Binder design against a PIN family toxin from an Acidobacteriota bacterium

The target is a putative PIN family toxin component of a toxin-antitoxin system from an Acidobacteriota bacterium. The sequence used may be a single domain of the protein.

Target sequence: MRRVTFDTNVFISALNFGGNPKRLLDMAVAREVEVAISDPIIAEIERVLRVKFKWQADEVADTLKLISSFTQRVEPKQTLDVVKSDPDDNRIVECAVESGSEAIVTHDKDLLRMKEYQGIRVVKVLDFLREGPERGR

Starting binder, a 71-residue helical miniprotein: MLSEREIIAIQMMIIFYLFNKGLLNKEETYKLLKEFKEEYEKIDYEIYDKVEKLYEKNFGISIEDVYGDLI

Structure prediction before any mutation:
Amino acid sequence: MRRVTFDTNVFISALNFGGNPKRLLDMAVAREVEVAISDPIIAEIERVLRVKFKWQADEVADTLKLISSFTQRVEPKQTLDVVKSDPDDNRIVECAVESGSEAIVTHDKDLLRMKEYQGIRVVKVLDFLREGPERGR
Amino acid sequence: MLSEREIIAIQMMIIFYLFNKGLLNKEETYKLLKEFKEEYEKIDYEIYDKVEKLYEKNFGISIEDVYGDLI
């Protein structure tokens, strides 16, 4: 089973807008893809849902429990500064490195501009869905 | 003849276009997208891919790029 890291915006778009991000999230729930996550990513999901999308506290708590049930939590040991424009993007890269993820799935242009980091591909949601189990080269 | 799923996908594309042009603000966009969320879940991968490619061809921007601006 292939392992990936989702950028926070993949979770947020899946939860609020549906579409292809929701399709990818459903694959993770069905264990068709293994998703790594870290405490900084969980904290950002919580904050965005409460502050920007005005979700009720119990809805956020239930959603975080659901996310925890199908993701694999890691604790990154390294602190990286590979994305200068947005420090929160570095938390995504750190999770992917620590977990041994083969890809980061994201909408973020700064992450996508990297194309890869240490053999970890950076791809859009739609591109990941179209490639299926193919490894990056 | 457009299928129901194709009509829903075009509707989503139009909402993102209006947001990108400043004709909808973030709150209005969130509300519209949330209102039809269950219908958007019915759009399969092939239809979504076609609509996104058509959107990008006609408007020069990707729906996924709009997600980054919206969130």

The site covered the target's mostly helical stretch from Asn9 to Asp26, the segment from Lys52 to Trp55, and a patch around His107 and Lys124 to Leu126. All structures and binding outcomes here were computed, and none was measured. Each design was made from the best design so far and compared with it.

Design 1. Lys37Thr, in the binder's second helix, was predicted to impair binding. Lys37 had only brushed target Asn16, and the variant could not be placed confidently on the target. Threonine is short and favors helices less than lysine, so reach or helix stability may have suffered. Lys37 stayed.

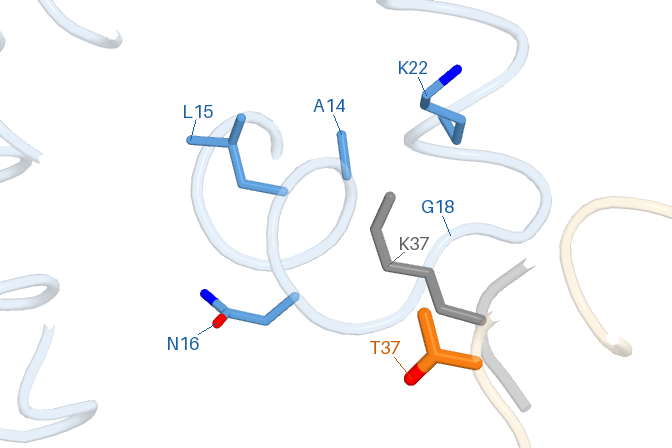
Lys37Thr near target Leu15, Asn16 and Lys22, with the old side chain in gray, the new one in orange and target residues in blue. Dashes in these pictures mark polar contacts in a single prediction; the text goes by what most predictions agree on, which may be fewer bonds.

Design 2. With Tyr48His, Glu64Ile and Ile71Asn together, computed binding went down. In the binder, Tyr48 had grazed target Asn20, Glu64 had hydrogen-bonded to the backbone of Val125 and Leu126, and the terminal Ile71 had rested against Asn9, Ile12, Ser13 and Phe17. No reliable complex emerged. Isoleucine's side chain cannot hydrogen-bond and asparagine offers little hydrophobic surface, but no single replacement could be blamed. None was kept.

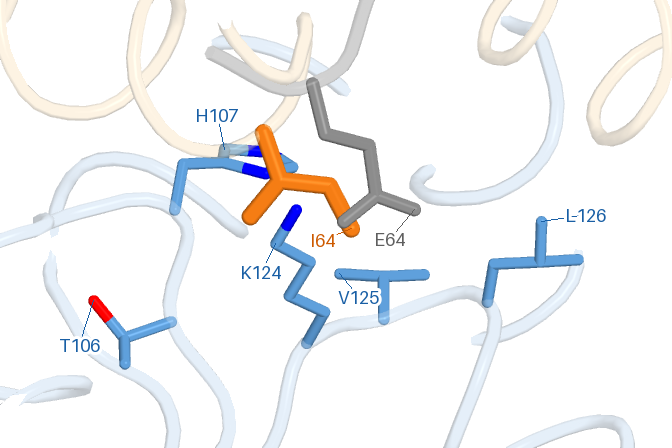
Glu64Ile, laid onto the earlier design's pose, beside target His107, Lys124, Val125 and Leu126.

Design 3. Leu70Glu, in the binder's fourth helix, lowered predicted affinity and was dropped. Leu70 had packed against target Phe17, and the variant's position on the target was uncertain. A charged carboxylate was probably a poor substitute for leucine against that aromatic ring.

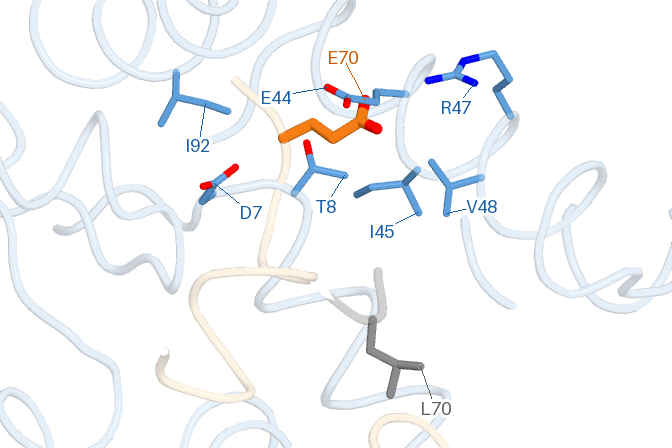
Leu70Glu, laid onto the earlier design's pose, with target Asp7, Thr8, Glu44 and Val48 among the residues drawn.

Design 4. Glu41Leu, in the second helix, was predicted to improve binding greatly. Glu41 had made no stable contact, whereas leucine lightly touched the target from Ala14 to Gly18. Elsewhere, binder Glu52 gained a hydrogen bond to target Asn20, and binder Asp49 lost its salt bridge to Arg130. An uncharged side chain may have let the helix settle against this stretch, though such light contact hardly explained so large a gain. This became the best design so far.

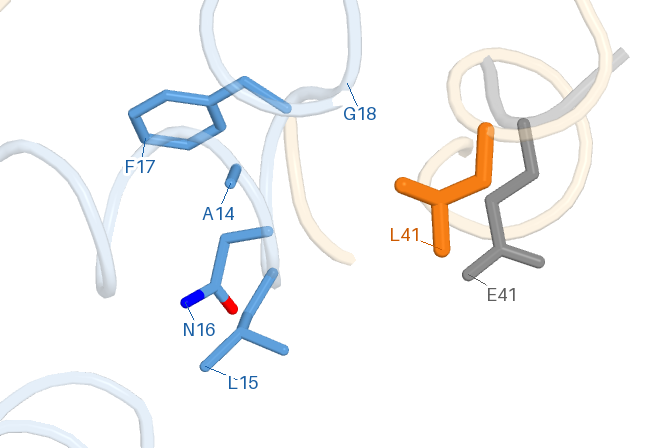
Glu41Leu beside target Ala14 to Gly18, with the old binder laid onto the new pose.

Design 5. Leu18Lys, in the first helix, made computed binding fall sharply. Leu18 had no lasting contact with the target and the variant had no dependable pose, so the contacts offered no explanation. The leucine may have supported the binder's own fold, and it was retained.

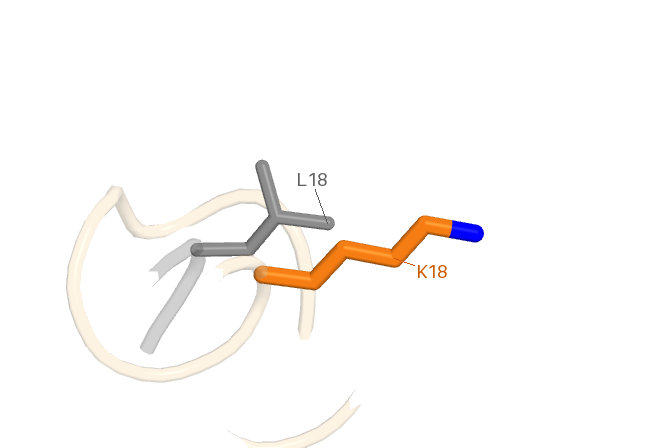
Leu18Lys, with no target residue close enough to be drawn.

Design 6. Tyr30Ile, in the second helix, gave a much higher predicted affinity. Tyr30 had packed against target Phe53, while isoleucine met both Phe53 and Lys52. A compact, branched hydrophobic group apparently fitted there better than a large ring. Ile30 joined Leu41 in the best design so far.

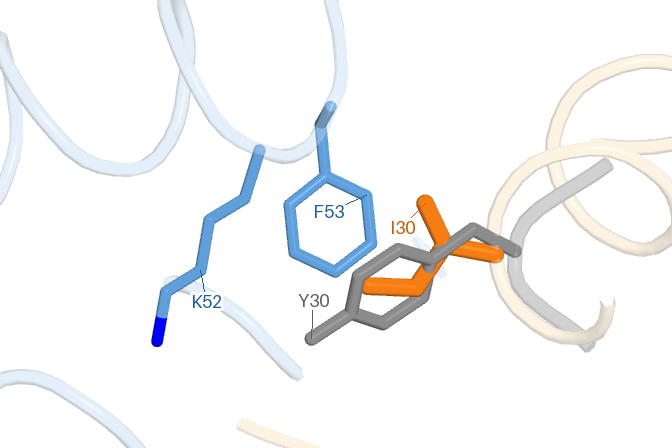
Tyr30Ile beside target Lys52 and Phe53.

Design 7. Met12Gln, in the first helix, was predicted to be very harmful and was not adopted. Met12 had just reached target Phe17, and the glutamine variant gave no trustworthy complex. The loss of so faint a contact did not account for the size of the drop.

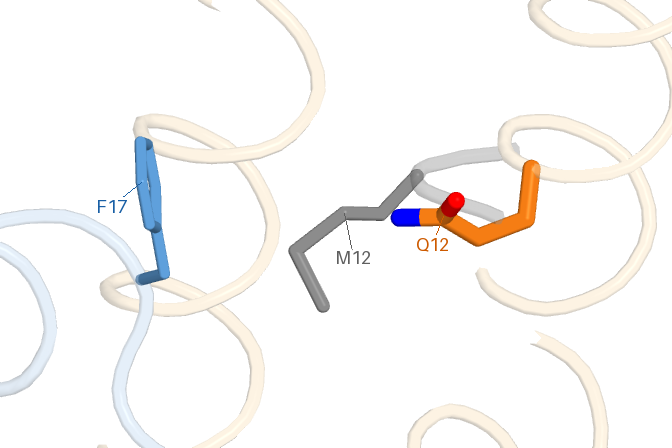
Met12Gln, laid onto the earlier design's pose, near target Phe17.

Design 8. After Asp65Glu, in the fourth helix, computed binding went down steeply. Asp65 had packed against target Lys109 and formed a salt bridge with Lys124, but glutamate held neither. The neighboring binder Glu64 also lost its hydrogen bond to His107, and new contacts to Leu126 and Lys52 did not compensate. Since the charge was unchanged, the placement of the carboxylate seemed to matter. Asp65 stayed.

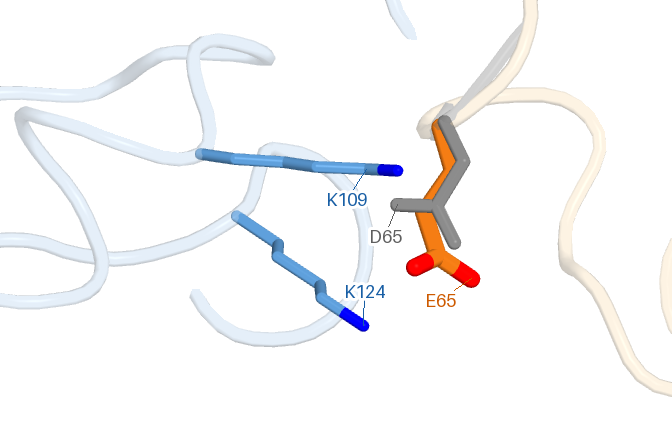
Asp65Glu near target Lys109 and Lys124.

Design 9. Lys37Tyr was predicted to impair binding severely. By this stage, binder Lys37 lay against target Asn16 and Trp55 and formed a salt bridge with Glu59. The tyrosine variant could not be docked with confidence. Like the threonine result, this suggested a preference for a long, flexible, positive side chain, and the lysine was kept.

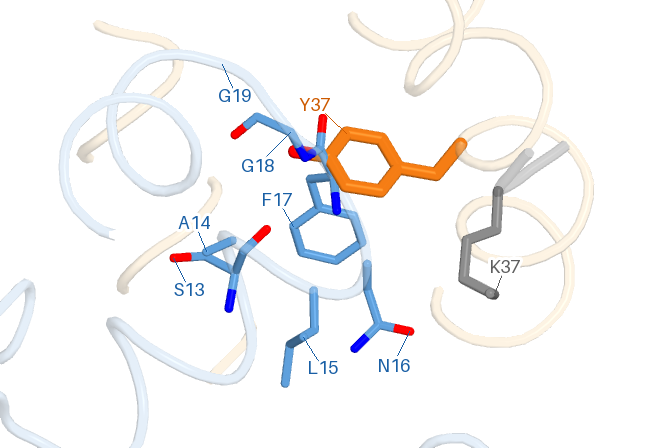
Lys37Tyr, laid onto the earlier design's pose, beside target Ser13 to Gly19.

Design 10. Predicted affinity was lower with Asp49Glu, in the third helix. The binder's salt bridge moved from target Arg23 to Arg130. The shorter aspartate may have been better placed for Arg23, and the exchange of partners apparently did not make up for losing it. Asp49 remained.

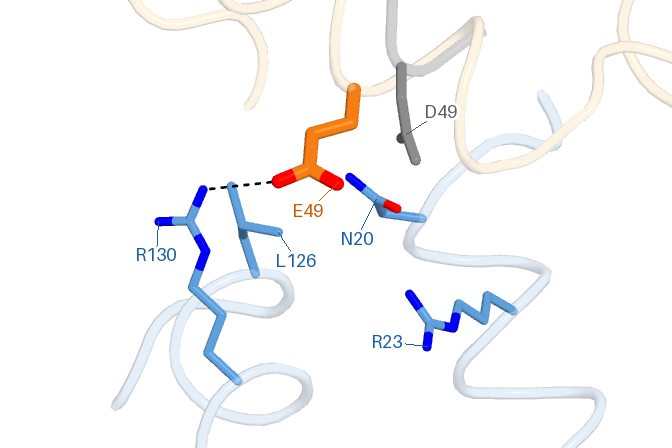
Asp49Glu near target Asn20, Arg23, Leu126 and Arg130.

Design 11. Leu33Gln, Tyr45Trp and Asp65Ser were together predicted to be harmful. Binder Gln33 still lay against target Phe17. In the third helix, Trp45 kept the packing on target Arg23 but lacked the hydrogen bond that tyrosine had made to Asp26. Ser65 lost both Lys109 and Lys124, and binder Ile30 slipped off Lys52. Any of these changes could have contributed, and all three replacements were discarded.

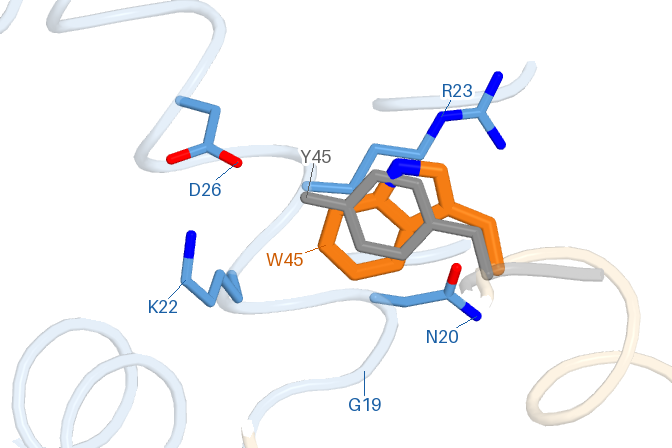
Tyr45Trp near target Lys22, Arg23 and Asp26.

Design 12. Tyr40Lys, in the second helix, reduced computed binding. Tyr40 had packed against target Phe17, whereas lysine lay against Asn16, which binder Lys37 no longer touched. Binder Met12 moved closer to Phe17, but the tyrosine ring probably suited that hydrophobic surface better than lysine did. Tyr40 stayed.

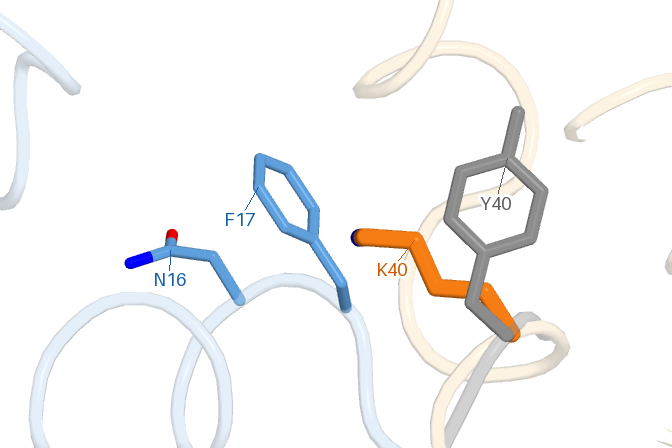
Tyr40Lys beside target Asn16 and Phe17.

Design 13. Leu33Phe, in the second helix, left predicted affinity far lower. Both side chains packed against target Phe17. Binder Met12 gained packing on Phe17 and Asp65 a salt bridge to Lys109, but binder Lys26 came close to the like-charged target Lys52. The larger ring may have forced an unfavorable shift, although the contacts did not settle this. Leu33 was retained.

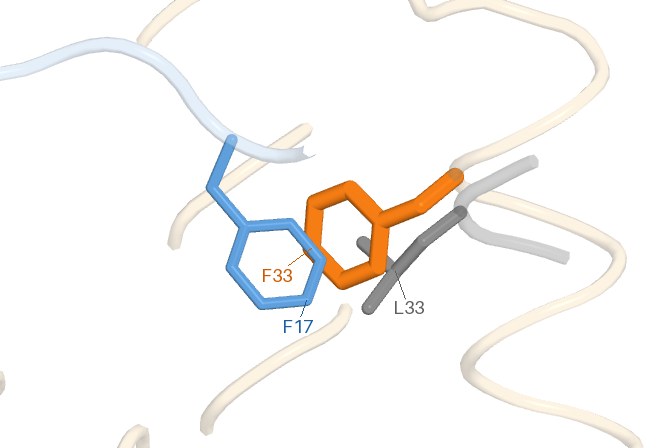
Leu33Phe beside target Phe17.

Design 14. Met12Gln, Lys37Arg and Ser62Asp were together predicted to improve binding. Binder Gln12 hydrogen-bonded to the backbone of target Phe17. Arg37 kept the packing on Asn16 and Trp55 and traded the Glu59 salt bridge for a hydrogen bond to the Leu15 backbone. Asp62, in the loop before the fourth helix, formed a salt bridge with Lys124, which serine had only grazed. Binder Leu41 also gained packing on Lys22, and Tyr48 a hydrogen bond to the Phe17 backbone.

Met12Gln alone had been predicted to be very harmful, so either its effect depended on its companions or they outweighed it. No replacement could be credited separately, and all three entered the best design so far.

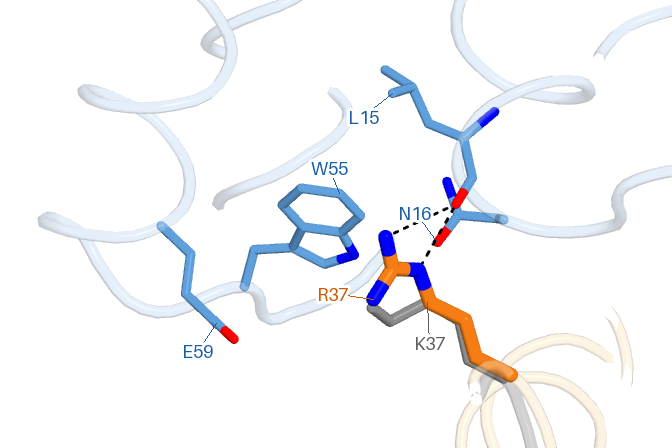
Lys37Arg near target Leu15, Asn16, Trp55 and Glu59.

Design 15. With Gln12Arg, Arg37His and Gly68Asn, computed binding dropped a long way. Binder Arg12 kept the bond to the Phe17 backbone, and Asn68, in the fourth helix, gained a hydrogen bond to target Asn9 and packing on His107. The shorter His37 kept Asn16 but lost Leu15 and Trp55. Binder Tyr48 also lost its backbone bond, and Asp62 its packing on Lys124. The result fitted a need for reach at position 37 without isolating it, and the set was dropped.

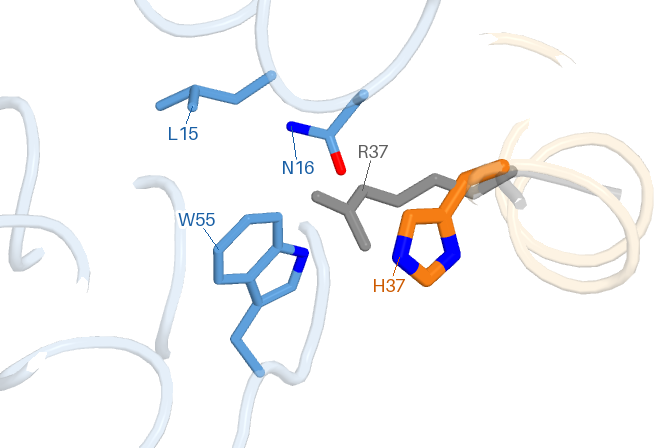
Arg37His near target Leu15, Asn16 and Trp55.

Design 16. The combination of Ile30Phe, Leu41Met and Asp69Arg was predicted to impair binding. Binder Phe30, like the original tyrosine, met target Phe53 but not Lys52. Met41 added packing from Leu15 to Gly18. In the fourth helix, Asp69 had brushed target Lys109, but arginine found no steady partner, perhaps because of charge repulsion. Binder Asp65 switched its salt bridge from Lys124 to Lys109, and Asp62 lost its packing on Lys124. The individual effects could not be separated, and none of the replacements was kept.

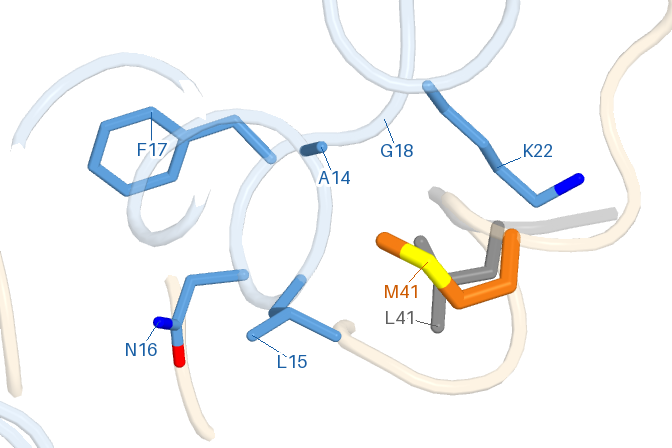
Leu41Met beside target Ala14 to Gly18 and Lys22.

Design 17. Tyr48Trp, in the third helix, was predicted to be harmless, leaving computed binding about the same. Tryptophan still packed on target Gly19 but lost the hydrogen bond to the Phe17 backbone, and binder Asp62 again lost its packing on Lys124. An aromatic surface over Gly19 may have been enough here. Tyr48 stayed.

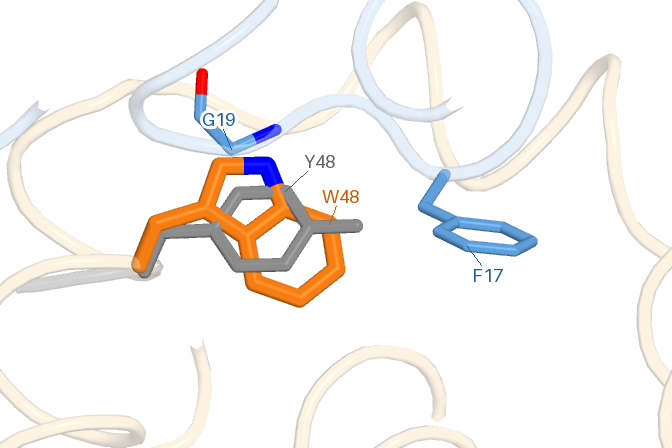
Tyr48Trp beside target Phe17 and Gly19.

Design 14 was the best overall, carrying Met12Gln, Tyr30Ile, Lys37Arg, Glu41Leu and Ser62Asp. Its interface was modelled with confidence, and its predicted binding was far better than that of the starting binder.

Final sequence: MLSEREIIAIQQMIIFYLFNKGLLNKEETIKLLKEFREEYLKIDYEIYDKVEKLYEKNFGIDIEDVYGDLI

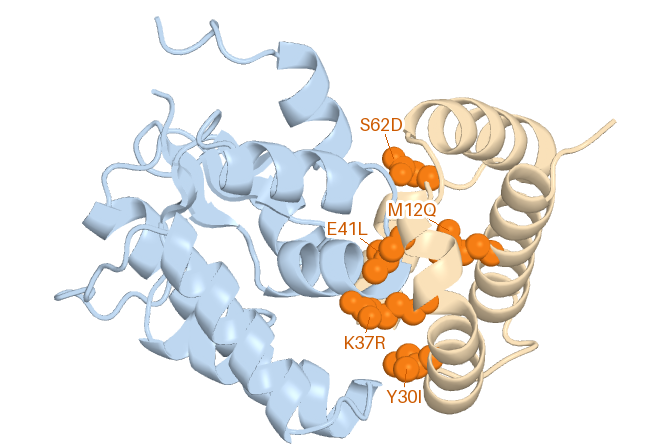
The final complex, with the target in pale blue, the binder in pale orange and the side chains that differ from the start as orange spheres.

The predictions favored a binder that surrounded target Phe17 with hydrophobic side chains, supplied in the final design by Phe16, Leu33, Tyr67, Leu70 and Ile71. They also favored a compact hydrophobic residue at binder position 30 against target Lys52 and Phe53, leucine rather than glutamate at 41, and a long, positive side chain at 37 against Asn16 and Trp55. Tyrosine and tryptophan served about equally at 48.

Around that center, the favored design paired short acidic residues with the target's basic ones: binder Asp49 with Arg23, and Asp62 and Asp65 with Lys124. Hydrogen bonds ran from binder Tyr45 to target Asp26, from Glu52 to Asn20, and from Glu64 to His107 and the backbone of Val125 and Leu126. Gln12 bonded to the Phe17 backbone but was favored only in combination.

The predictions argued against glutamate at binder position 70, lysine at 18 or 40, phenylalanine at 33, threonine or tyrosine at 37, and lengthening Asp49 or Asp65 to glutamate.